# Editing an antibody Fv against a Flavobacterium plasmid stabilization protein

The target was a plasmid stabilization protein from Flavobacterium sp.

Target sequence: MEIIFMNSYLRALKKIKNADLILDLNKAIENVENAVTFSEILNVKKLSGFSNCYRIKVNNYRIGLVLDNNVITFVQFEHRKDIYKKFP

Starting Fv, with each chain numbered sequentially: VH: EVQLVESGGGLIQPGGSLRLSCVVSGFFDDLDVFSWIRQAPGKGLEWVSVIPLLDRTSYADSVKGRFTISRDSSQNTLYLQMNSLRAEDTAVYYCARMEDSGLAWGQGTLVTVSS VL: DIQMTQSPSPLSASVGDRVTITCQASQDISNDLNWYQQKPGKAPKLLIHDATSLEAGVPSRFSGSGSGTDFTFTISSLQPEDIATYYCQQDYILPVTFGGGTKVEIK

A model of the two together, with the target as the first chain:
């Protein structure tokens, strides 16, 4: 699927200091990119109350996603405790 | 404070090749986002190429297929391989890193493509 | 890509004048807009980030406003050292893209 990264997401990733988390993030991104349909994406859930907002679980962290016109935008990345303060 | 130093610019004939280098001081890892941005004489700023995480490179349509961005984290160096150069590629080429606010810029290196 | 349309270009003003430069984005970019100053032979210098936030050491005569698609950069009282070209830059998604620039001159 086509992927766009928001700069907010990219800046959040620069704060990571854990090499194992970086590897798991790379796998999650590859899973989204290699998926032919949205239903093939692993560990994804839709956010209640929003028509096009989703999240992917990666360990104790969450990736905030928006789906629009078959394009997946990576909007935010945060710890599970903090993600919903910033996304959506 | 990060410092970026470009090198490798010069005079080249149309159809020729050049490789630009950008040496980055300080912390450099696979999560940094680097861009090449150019400015033709008397013209505005134009993005050329970007390399973010997973080396998911993108190119402006005007350079796609001719230019290749890459990085070597062991040498703290960003590269731009420029092939099949054209007169319209004449510009000052800046390397830039995405910071918490805006971009950190190098001083630029001049590429002149002329017969 | 997000297109950035900047006006006026060029701009002539007198010392002490209020100078206003506008920038429009082709889509909503929230407040993710930066303003740069570039003098001849130099790399661009960041003045304002996130539409309104001044960088450290930037004189208070510089300001920015706006959100969404319409943004404004203002010099409250133009000084001789403010002669430069000014660029807006969207910072919302990659690739980062720039307005066409506004060359500010003293008339």
């Amino acid at each position: 699927m086509e992927i766009i990264f928001m700069n907010s997401y990219l800046r959040a990733l620069k704060k990571i200091k854990n090499a194992d988390l970086i590897l798991d993030l790379n796998k999650a991104i590859e899973n989204v990119e290699n998926a032919v349909t949205f239903s093939e994406i692993l560990n994804v859930k839709k956010l209640s109350g929003f028509s096009n907002c989703y999240r992917i679980k990666v360990n104790n962290y969450r990736i905030g996603l928006v789906l629009d016109n078959n394009v997946i935008t990576f909007v935010q990345f945060e710890h599970r405790k903090d993600i919903y303060k910033k996304f959506p | 404070e990060v410092q970026l130093v470009e090198s490798g610019g010069g005079l080249i004939q149309p159809g020729g090749s050049l490789r630009l280098s950008c040496v980055v001081s300080g912390f450099f890892d696979d999560l940094d986002v680097f861009s090449w941005i150019r400015q033709a004489p008397g013209k505005g700023l134009e993005w050329v190429s970007v390399i973010p995480l997973l080396d998911r490179t993108s190119y402006a349509d005007s350079v796609k297929g001719r230019f290749t961005i890459s990085r070597d984290s062991s040498q703290n160096t960003l590269y731009l391989q420029m092939n099949s150069l054209r007169a319209e590629d004449t510009a000052v080429y800046y390397c830039a890193r995405m910071e918490d606010s805006g971009l950190a810029w190098g001083q630029g290196t001049l590429v002149t493509v002329s017969s | 890509d997000i297109q950035m349309t900047q006006s006026p270009s060029p701009l002539s003003a007198s010392v002490g004048d209020r100078v206003t430069i506008t920038c429009q984005a082709s889509q909503d970019i929230s407040n993710d807009l930066n303003w740069y100053q570039q003098k001849p032979g130099k790399a661009p210098k960041l003045l304002i980030h996130d539409a309104t936030s001044l960088e450290a050491g930037v004189p208070s005569r510089f300001s920015g406003s706006g959100s969404g698609t319409d943004f404004t950069f203002t010099i409250s009282s133009l000084q001789p050292e403010d002669i430069a070209t000014y660029y807006c830059q969207q910072d919302y998604i990659l690739p980062v893209t720039f307005g066409g620039g506004t060359k500010v001159e003293i008339k």

All structures and binding effects described here were computed rather than measured.

## 1. Heavy L54F/S101N

Put simply, heavy L54F/S101N was predicted to make the binder stick much more tightly. In CDR-H2, L54 had rested on target N26 and I29; the larger phenylalanine also reached I22, and nearby heavy R56 gained a hydrogen bond to N26. Position 101 only grazed target R11 before and after. Wider hydrophobic coverage was the likelier cause, though the edits were not separated. This variant became the current lead.

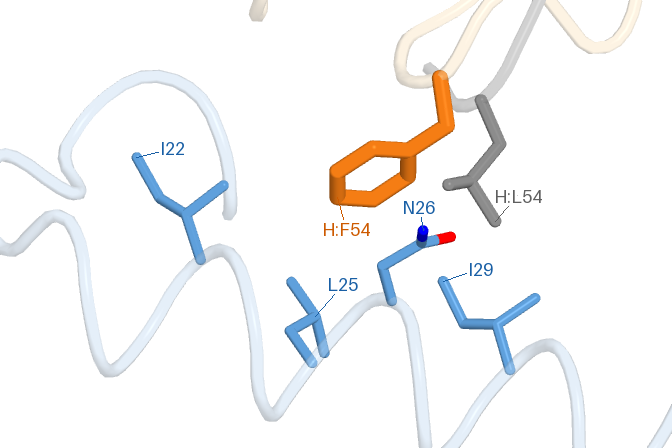
Heavy L54F beside target I22, L25, N26 and I29, with the old side chain gray, the new one orange and target residues blue. These views use one predicted model apiece and draw its polar contacts as dashes; the description keeps to bonds found in a majority of the models.

## 2. Heavy L53V/R56E

Introducing heavy L53V/R56E sharply decreased predicted affinity. R56 had formed a salt bridge with target E33 and a hydrogen bond to N26. Glutamate lost both and placed a negative charge beside E33, probably a repulsive pairing. The shorter V53 kept target L13 but lost L10. Both edits were discarded.

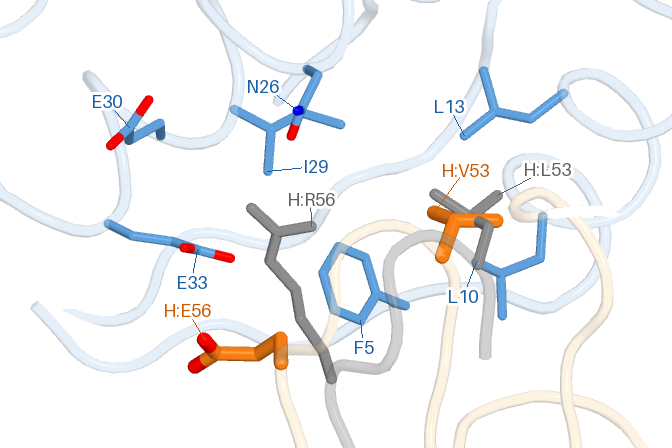
Heavy R56E and L53V near target L10, L13, N26 and E33.

## 3. Heavy R56N/M98Y

The heavy R56N/M98Y form was modelled to grip far less tightly than the current lead and could not be placed reliably on the target. Asparagine lacked the charge to pair with target E33. In CDR-H3, a rigid ring replaced the flexible methionine that had lain against target N7, L10 and R11. Either edit could have been responsible.

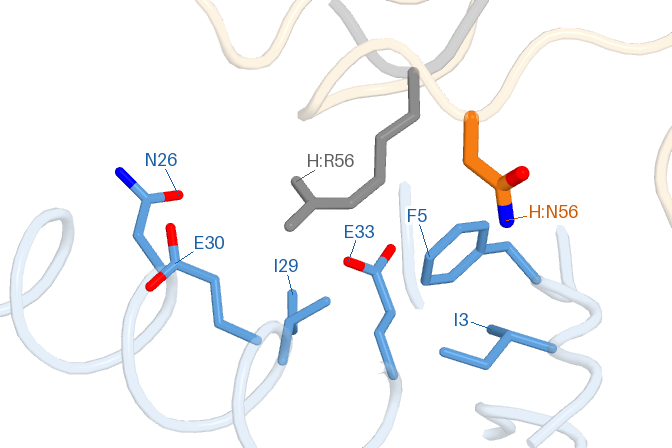
Heavy R56N near target F5, N26 and E33.

## 4. Heavy L31N/F54N, light I93V

There was reason to expect much weaker binding from heavy L31N/F54N with light I93V. No trustworthy complex emerged, so the new contacts were unknown. Heavy L31 and F54 had both covered target I22, and small polar asparagines plausibly suited that hydrophobic surface poorly. Valine also shortened the light-chain residue that had met target I4 and M6.

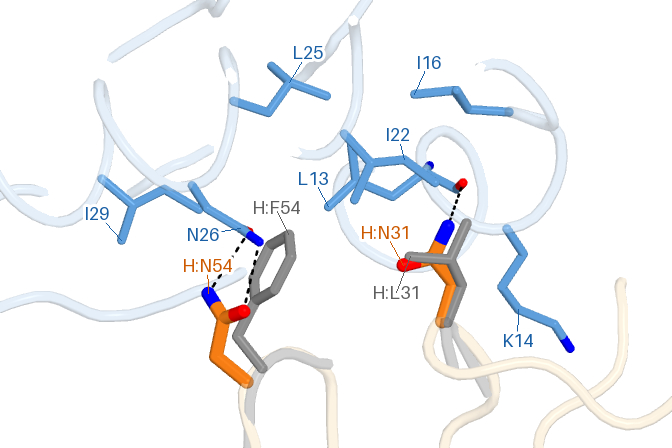
Heavy L31N and F54N near target I22, N26 and I29.

## 5. Heavy L31T/F54Y

The heavy L31T/F54Y variant was predicted to bind far less avidly than the current lead. Y54 kept the phenylalanine's contacts and added hydrogen bonding to the target backbone at I22 and N26. However, T31 touched target L13 instead of I22, and heavy L53 lost L10. The new bonds may not have repaid the lost packing and the cost of taking a hydroxyl out of water.

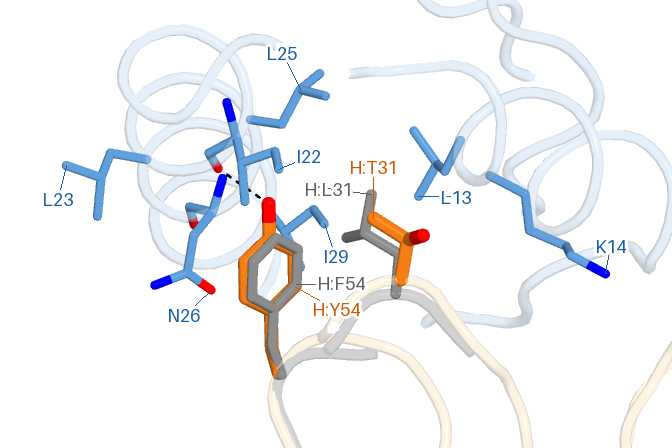
Heavy F54Y and L31T near target L13, I22, N26 and I29.

## 6. Light Y92L

Put simply, light Y92L made the binder stick more tightly in the prediction. Both residues at this CDR-L3 position lay against target M6 and formed a backbone-to-backbone hydrogen bond with N7. Leucine may have fitted the methionine better, but the unchanged contacts did not explain the gain. The edit joined the current lead.

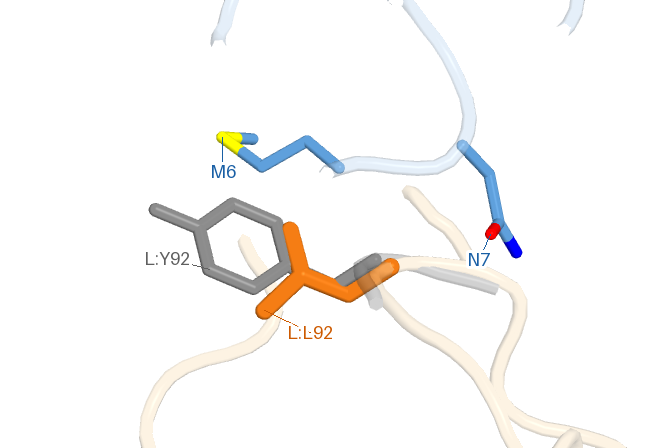
Light Y92L beside target M6 and N7.

## 7. Heavy V33W, light D91H

Introducing heavy V33W with light D91H greatly decreased predicted affinity and left the binding mode unresolved. Light D91 had hydrogen-bonded to target N7 and formed a salt bridge with R11, which histidine could not reproduce. Tryptophan may also have been too bulky where heavy V33 had met target L10.

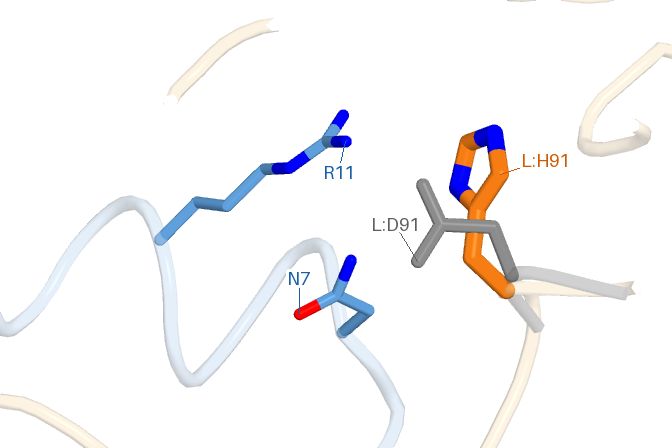
Light D91H beside target N7 and R11.

## 8. Heavy F54I/R56Y, light I93K

The form carrying heavy F54I/R56Y and light I93K was predicted to grip much less tightly. I54 made no lasting contact where phenylalanine had covered target I22, N26 and I29. Y56 touched target F5 and E33 and hydrogen-bonded to the I3 backbone, but gave up the E33 salt bridge and N26 bond. Light K93 still touched target M6, so the CDR-H2 losses were the likelier cause.

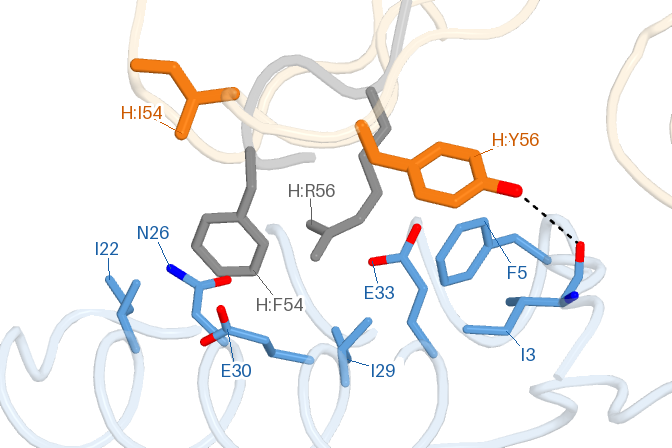
Heavy R56Y and F54I near target I3, F5, I22, N26 and E33.

## 9. Heavy F54Y/G102K

Heavy F54Y/G102K was expected to make binding much weaker. This time Y54 made no hydrogen bonds to the target and lost I22, while light L94 lost its backbone bond to N7. K102, like the glycine, only brushed target R11, though it brought a like charge nearby. Tyrosine at 54 had now fared poorly with different partner edits, suggesting that the plain ring suited this surface better.

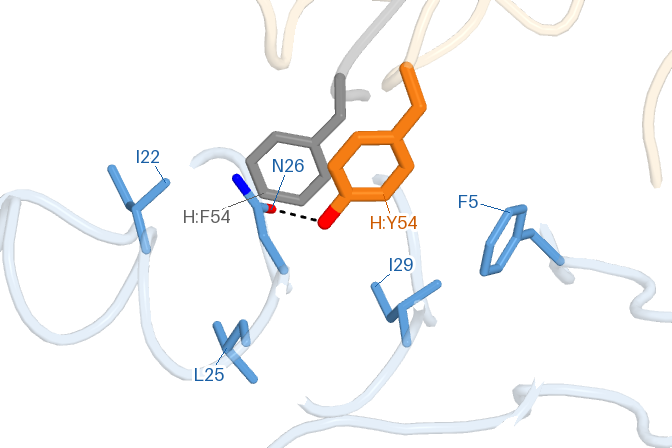
Heavy F54Y beside target I22, L25, N26 and I29.

## 10. Heavy L53P, light L94S

The variant with heavy L53P and light L94S was likely to bind more avidly than the current lead, according to the model. Proline kept target L13 but gave up F5 and L10. Light S94 traded L10 packing and a backbone bond to N7 for a backbone-to-backbone bond with target F5. Meanwhile heavy L31 reached target I16 and heavy F54 reached L25, so the smaller residues may have let their neighbours settle closer. Both edits were carried forward.

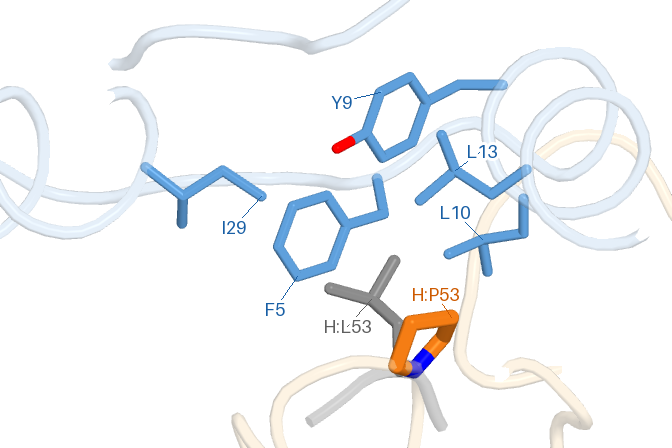
Heavy L53P near target F5, L10 and L13.

## 11. Heavy P53Y/M98Y

Put simply, heavy P53Y/M98Y was predicted to make the binder stick far less tightly. Y53 hydrogen-bonded to target Y9 and spread across Y9, L10, L13 and I29, but heavy F54 lost L25 and I29, as though displaced. Y98 kept target N7 and the backbone bond to K14 while losing the methionine's packing against L10 and R11. The new ring at 53 seemed to gain its contacts at a neighbour's expense.

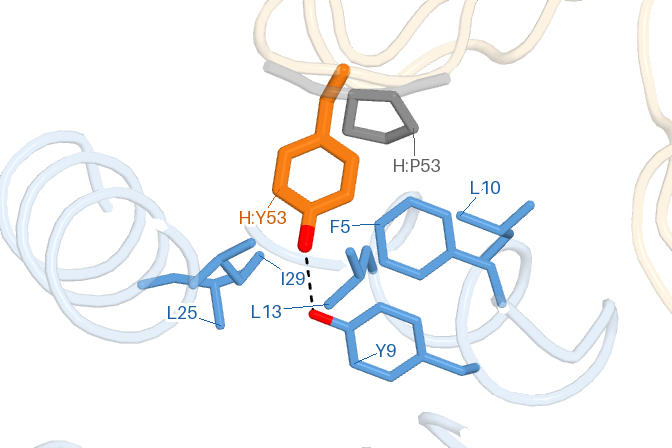
Heavy P53Y near target Y9, L10, L13 and I29.

## 12. Heavy D32F/M98L, light D32K

Introducing heavy D32F/M98L with light D32K increased predicted affinity. Heavy F32 lay against target K14 instead of forming a salt bridge, and heavy D100 took over that pairing. L98 retained target N7 and R11 but lost L10 and the backbone bond to K14. Light position 32 had no persistent target contact in either form. The contacts did not single out a cause, and all three edits entered the current lead.

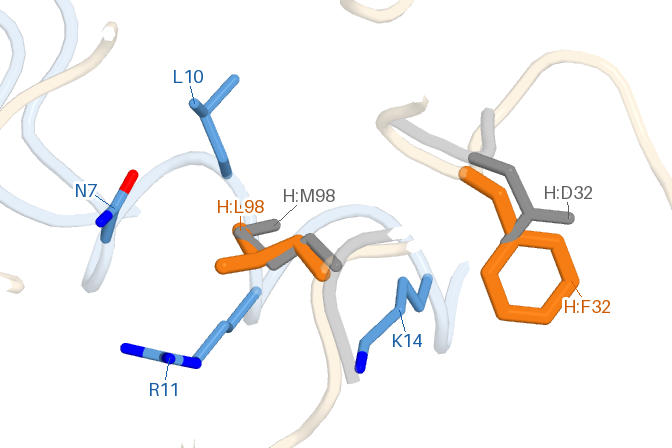
Heavy M98L and D32F near target N7, L10, R11 and K14.

## 13. Heavy P52L, light T52S

The form with heavy P52L and light T52S was modelled to grip about as tightly as the current lead. Heavy L52 reached target F5 and L10, where proline had only skimmed L10, and light S94 gained hydrogen bonds to N7. However, heavy L31 lost target I16, and heavy R56 lost its packing against I29 and E33. Light position 52 stayed off the interface. Gains and losses apparently cancelled, and neither edit was kept.

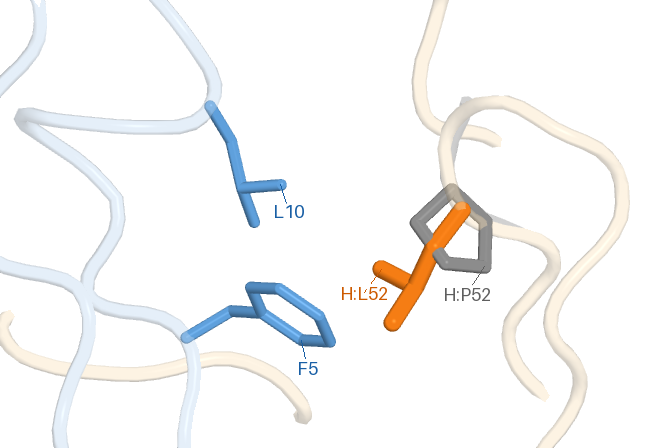
Heavy P52L beside target F5 and L10.

## 14. Heavy F54L/L98P, light S94T

There was reason to expect far weaker binding from heavy F54L/L98P with light S94T. Leucine at 54 held only target I29, giving up I22, L25 and N26. P98 lost N7 and scarcely reached R11. Light T94 exchanged the backbone bond with target F5 for a hydrogen bond to N7. The shrunken packing in both heavy loops probably mattered.

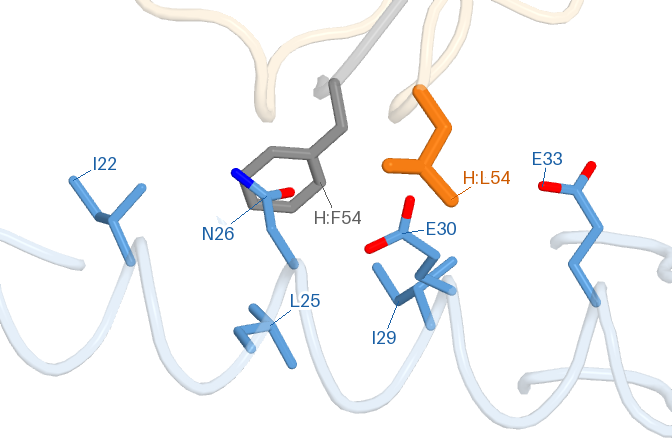
Heavy F54L beside target I22, L25, N26 and I29.

## 15. Heavy L98F/G102Q, light D91Q

The variant with heavy L98F/G102Q and light D91Q was predicted to bind much less avidly than the current lead. Neutral light Q91 kept the backbone bond to target N7 but lost the side-chain bond and the R11 salt bridge. Heavy F98 also lost R11, heavy E99 lost its backbone bond to it, and Q102 made no stable contact. Releasing this arginine from several sides was a plausible cause.

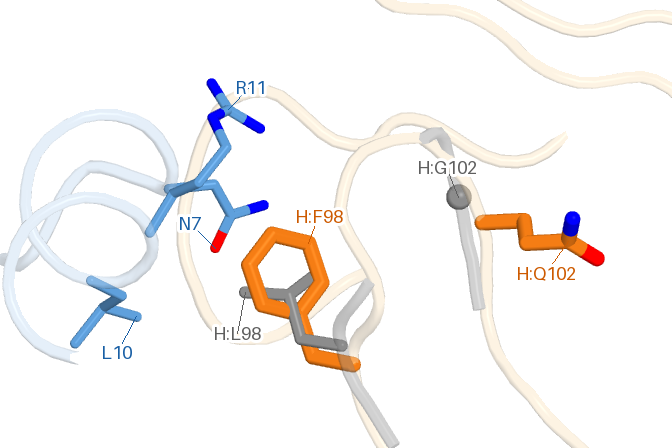
Heavy L98F and G102Q near target N7, L10 and R11.

## 16. Heavy F32D

Put simply, heavy F32D left the binder sticking about as before in the prediction. The restored aspartate hardly reached target K14, heavy D100 lost its salt bridge to that lysine, and positively charged heavy R97 lay near it. These changes cost little, suggesting that variant 12 owed more to heavy M98L or light D32K than to the phenylalanine. The current lead kept F32.

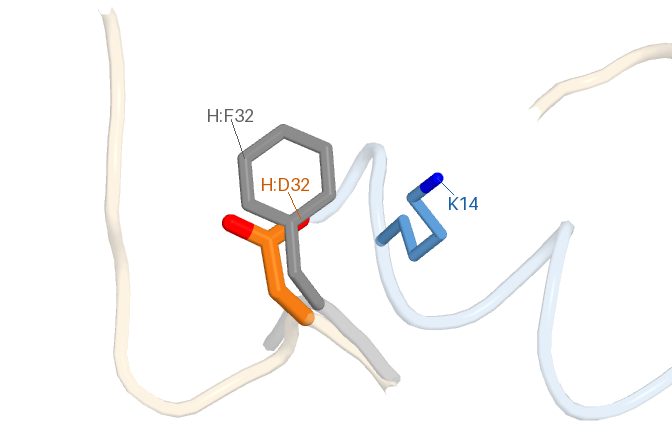
Heavy F32D beside target K14.

## 17. Heavy L98W, light L92N

Introducing heavy L98W with light L92N markedly decreased predicted affinity. W98 touched target L10 as well as N7 and R11, but the backbone bond to R11 moved from heavy D100 to G102, hinting that CDR-H3 had shifted around the ring. Polar light N92 kept its backbone bond with target N7 but lost the hydrophobic contact with M6. Either change could have contributed.

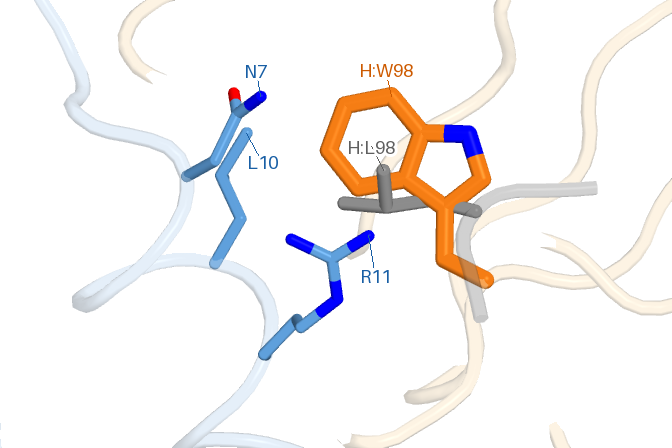
Heavy L98W beside target N7, L10 and R11.

## 18. Heavy L98Y

The heavy L98Y form was predicted to grip less tightly than the current lead. Tyrosine kept target N7 but lost its packing against R11, and the backbone bond to R11 again moved from heavy D100 to G102. Made alone, this edit supported the inference that an aromatic ring fitted here less well than leucine.

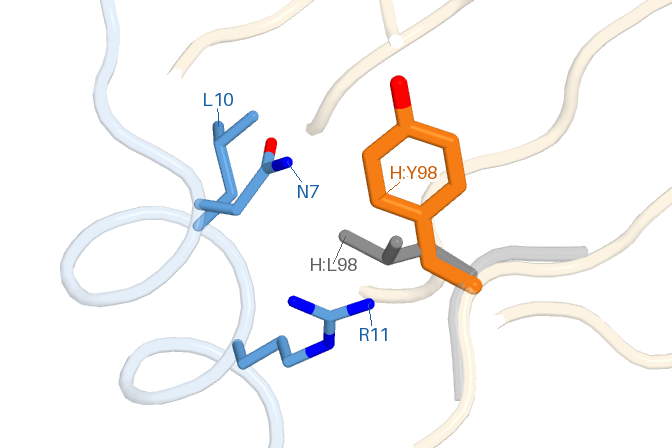
Heavy L98Y beside target N7, L10 and R11.

## The final design and what the target wants

Variant 12 was the best overall, with a confidently modelled interface and far stronger predicted binding than the start. It carried heavy D32F/L53P/L54F/M98L/S101N and light D32K/Y92L/L94S.

Final sequence: VH: EVQLVESGGGLIQPGGSLRLSCVVSGFFDDLFVFSWIRQAPGKGLEWVSVIPPFDRTSYADSVKGRFTISRDSSQNTLYLQMNSLRAEDTAVYYCARLEDNGLAWGQGTLVTVSS VL: DIQMTQSPSPLSASVGDRVTITCQASQDISNKLNWYQQKPGKAPKLLIHDATSLEAGVPSRFSGSGSGTDFTFTISSLQPEDIATYYCQQDLISPVTFGGGTKVEIK

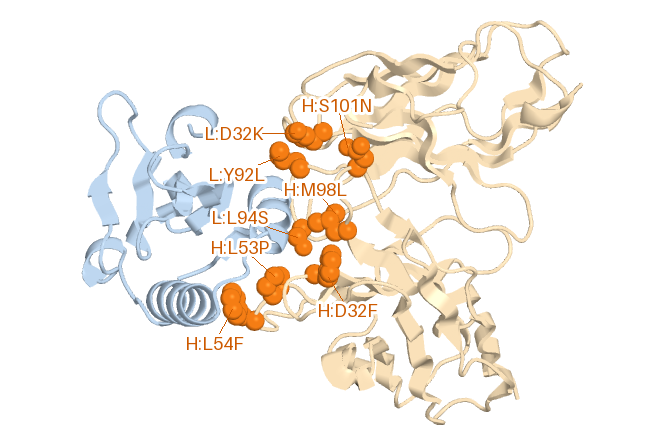
The final complex, with the target pale blue, the binder pale orange and side chains that differ from the start as orange spheres.

The predictions favored hydrophobic cover for the target's helical surface: phenylalanine at heavy 54 across I22, L25, N26 and I29, leucine at heavy 31 against L13, I16 and I22, and a compact proline at heavy 53. They also favored complementary charges, with heavy R56 facing target E33 and light D91 holding target R11 and N7. Most of this evidence came from combined edits.

Single edits supported leucine over tyrosine both at heavy 98, against target N7 and R11, and at light 92, against M6. The rest of that light loop used I93 to cover target I4 and M6, and a small S94 whose backbone paired with F5. Heavy 32 accepted phenylalanine or aspartate about equally.

The predictions argued against smaller or more polar replacements for heavy F54, removing the charge at heavy 56 or light 91, and aromatic rings at heavy 98 or, more tentatively, heavy 53. Added contacts were a poor guide when the neighbouring residues lost theirs.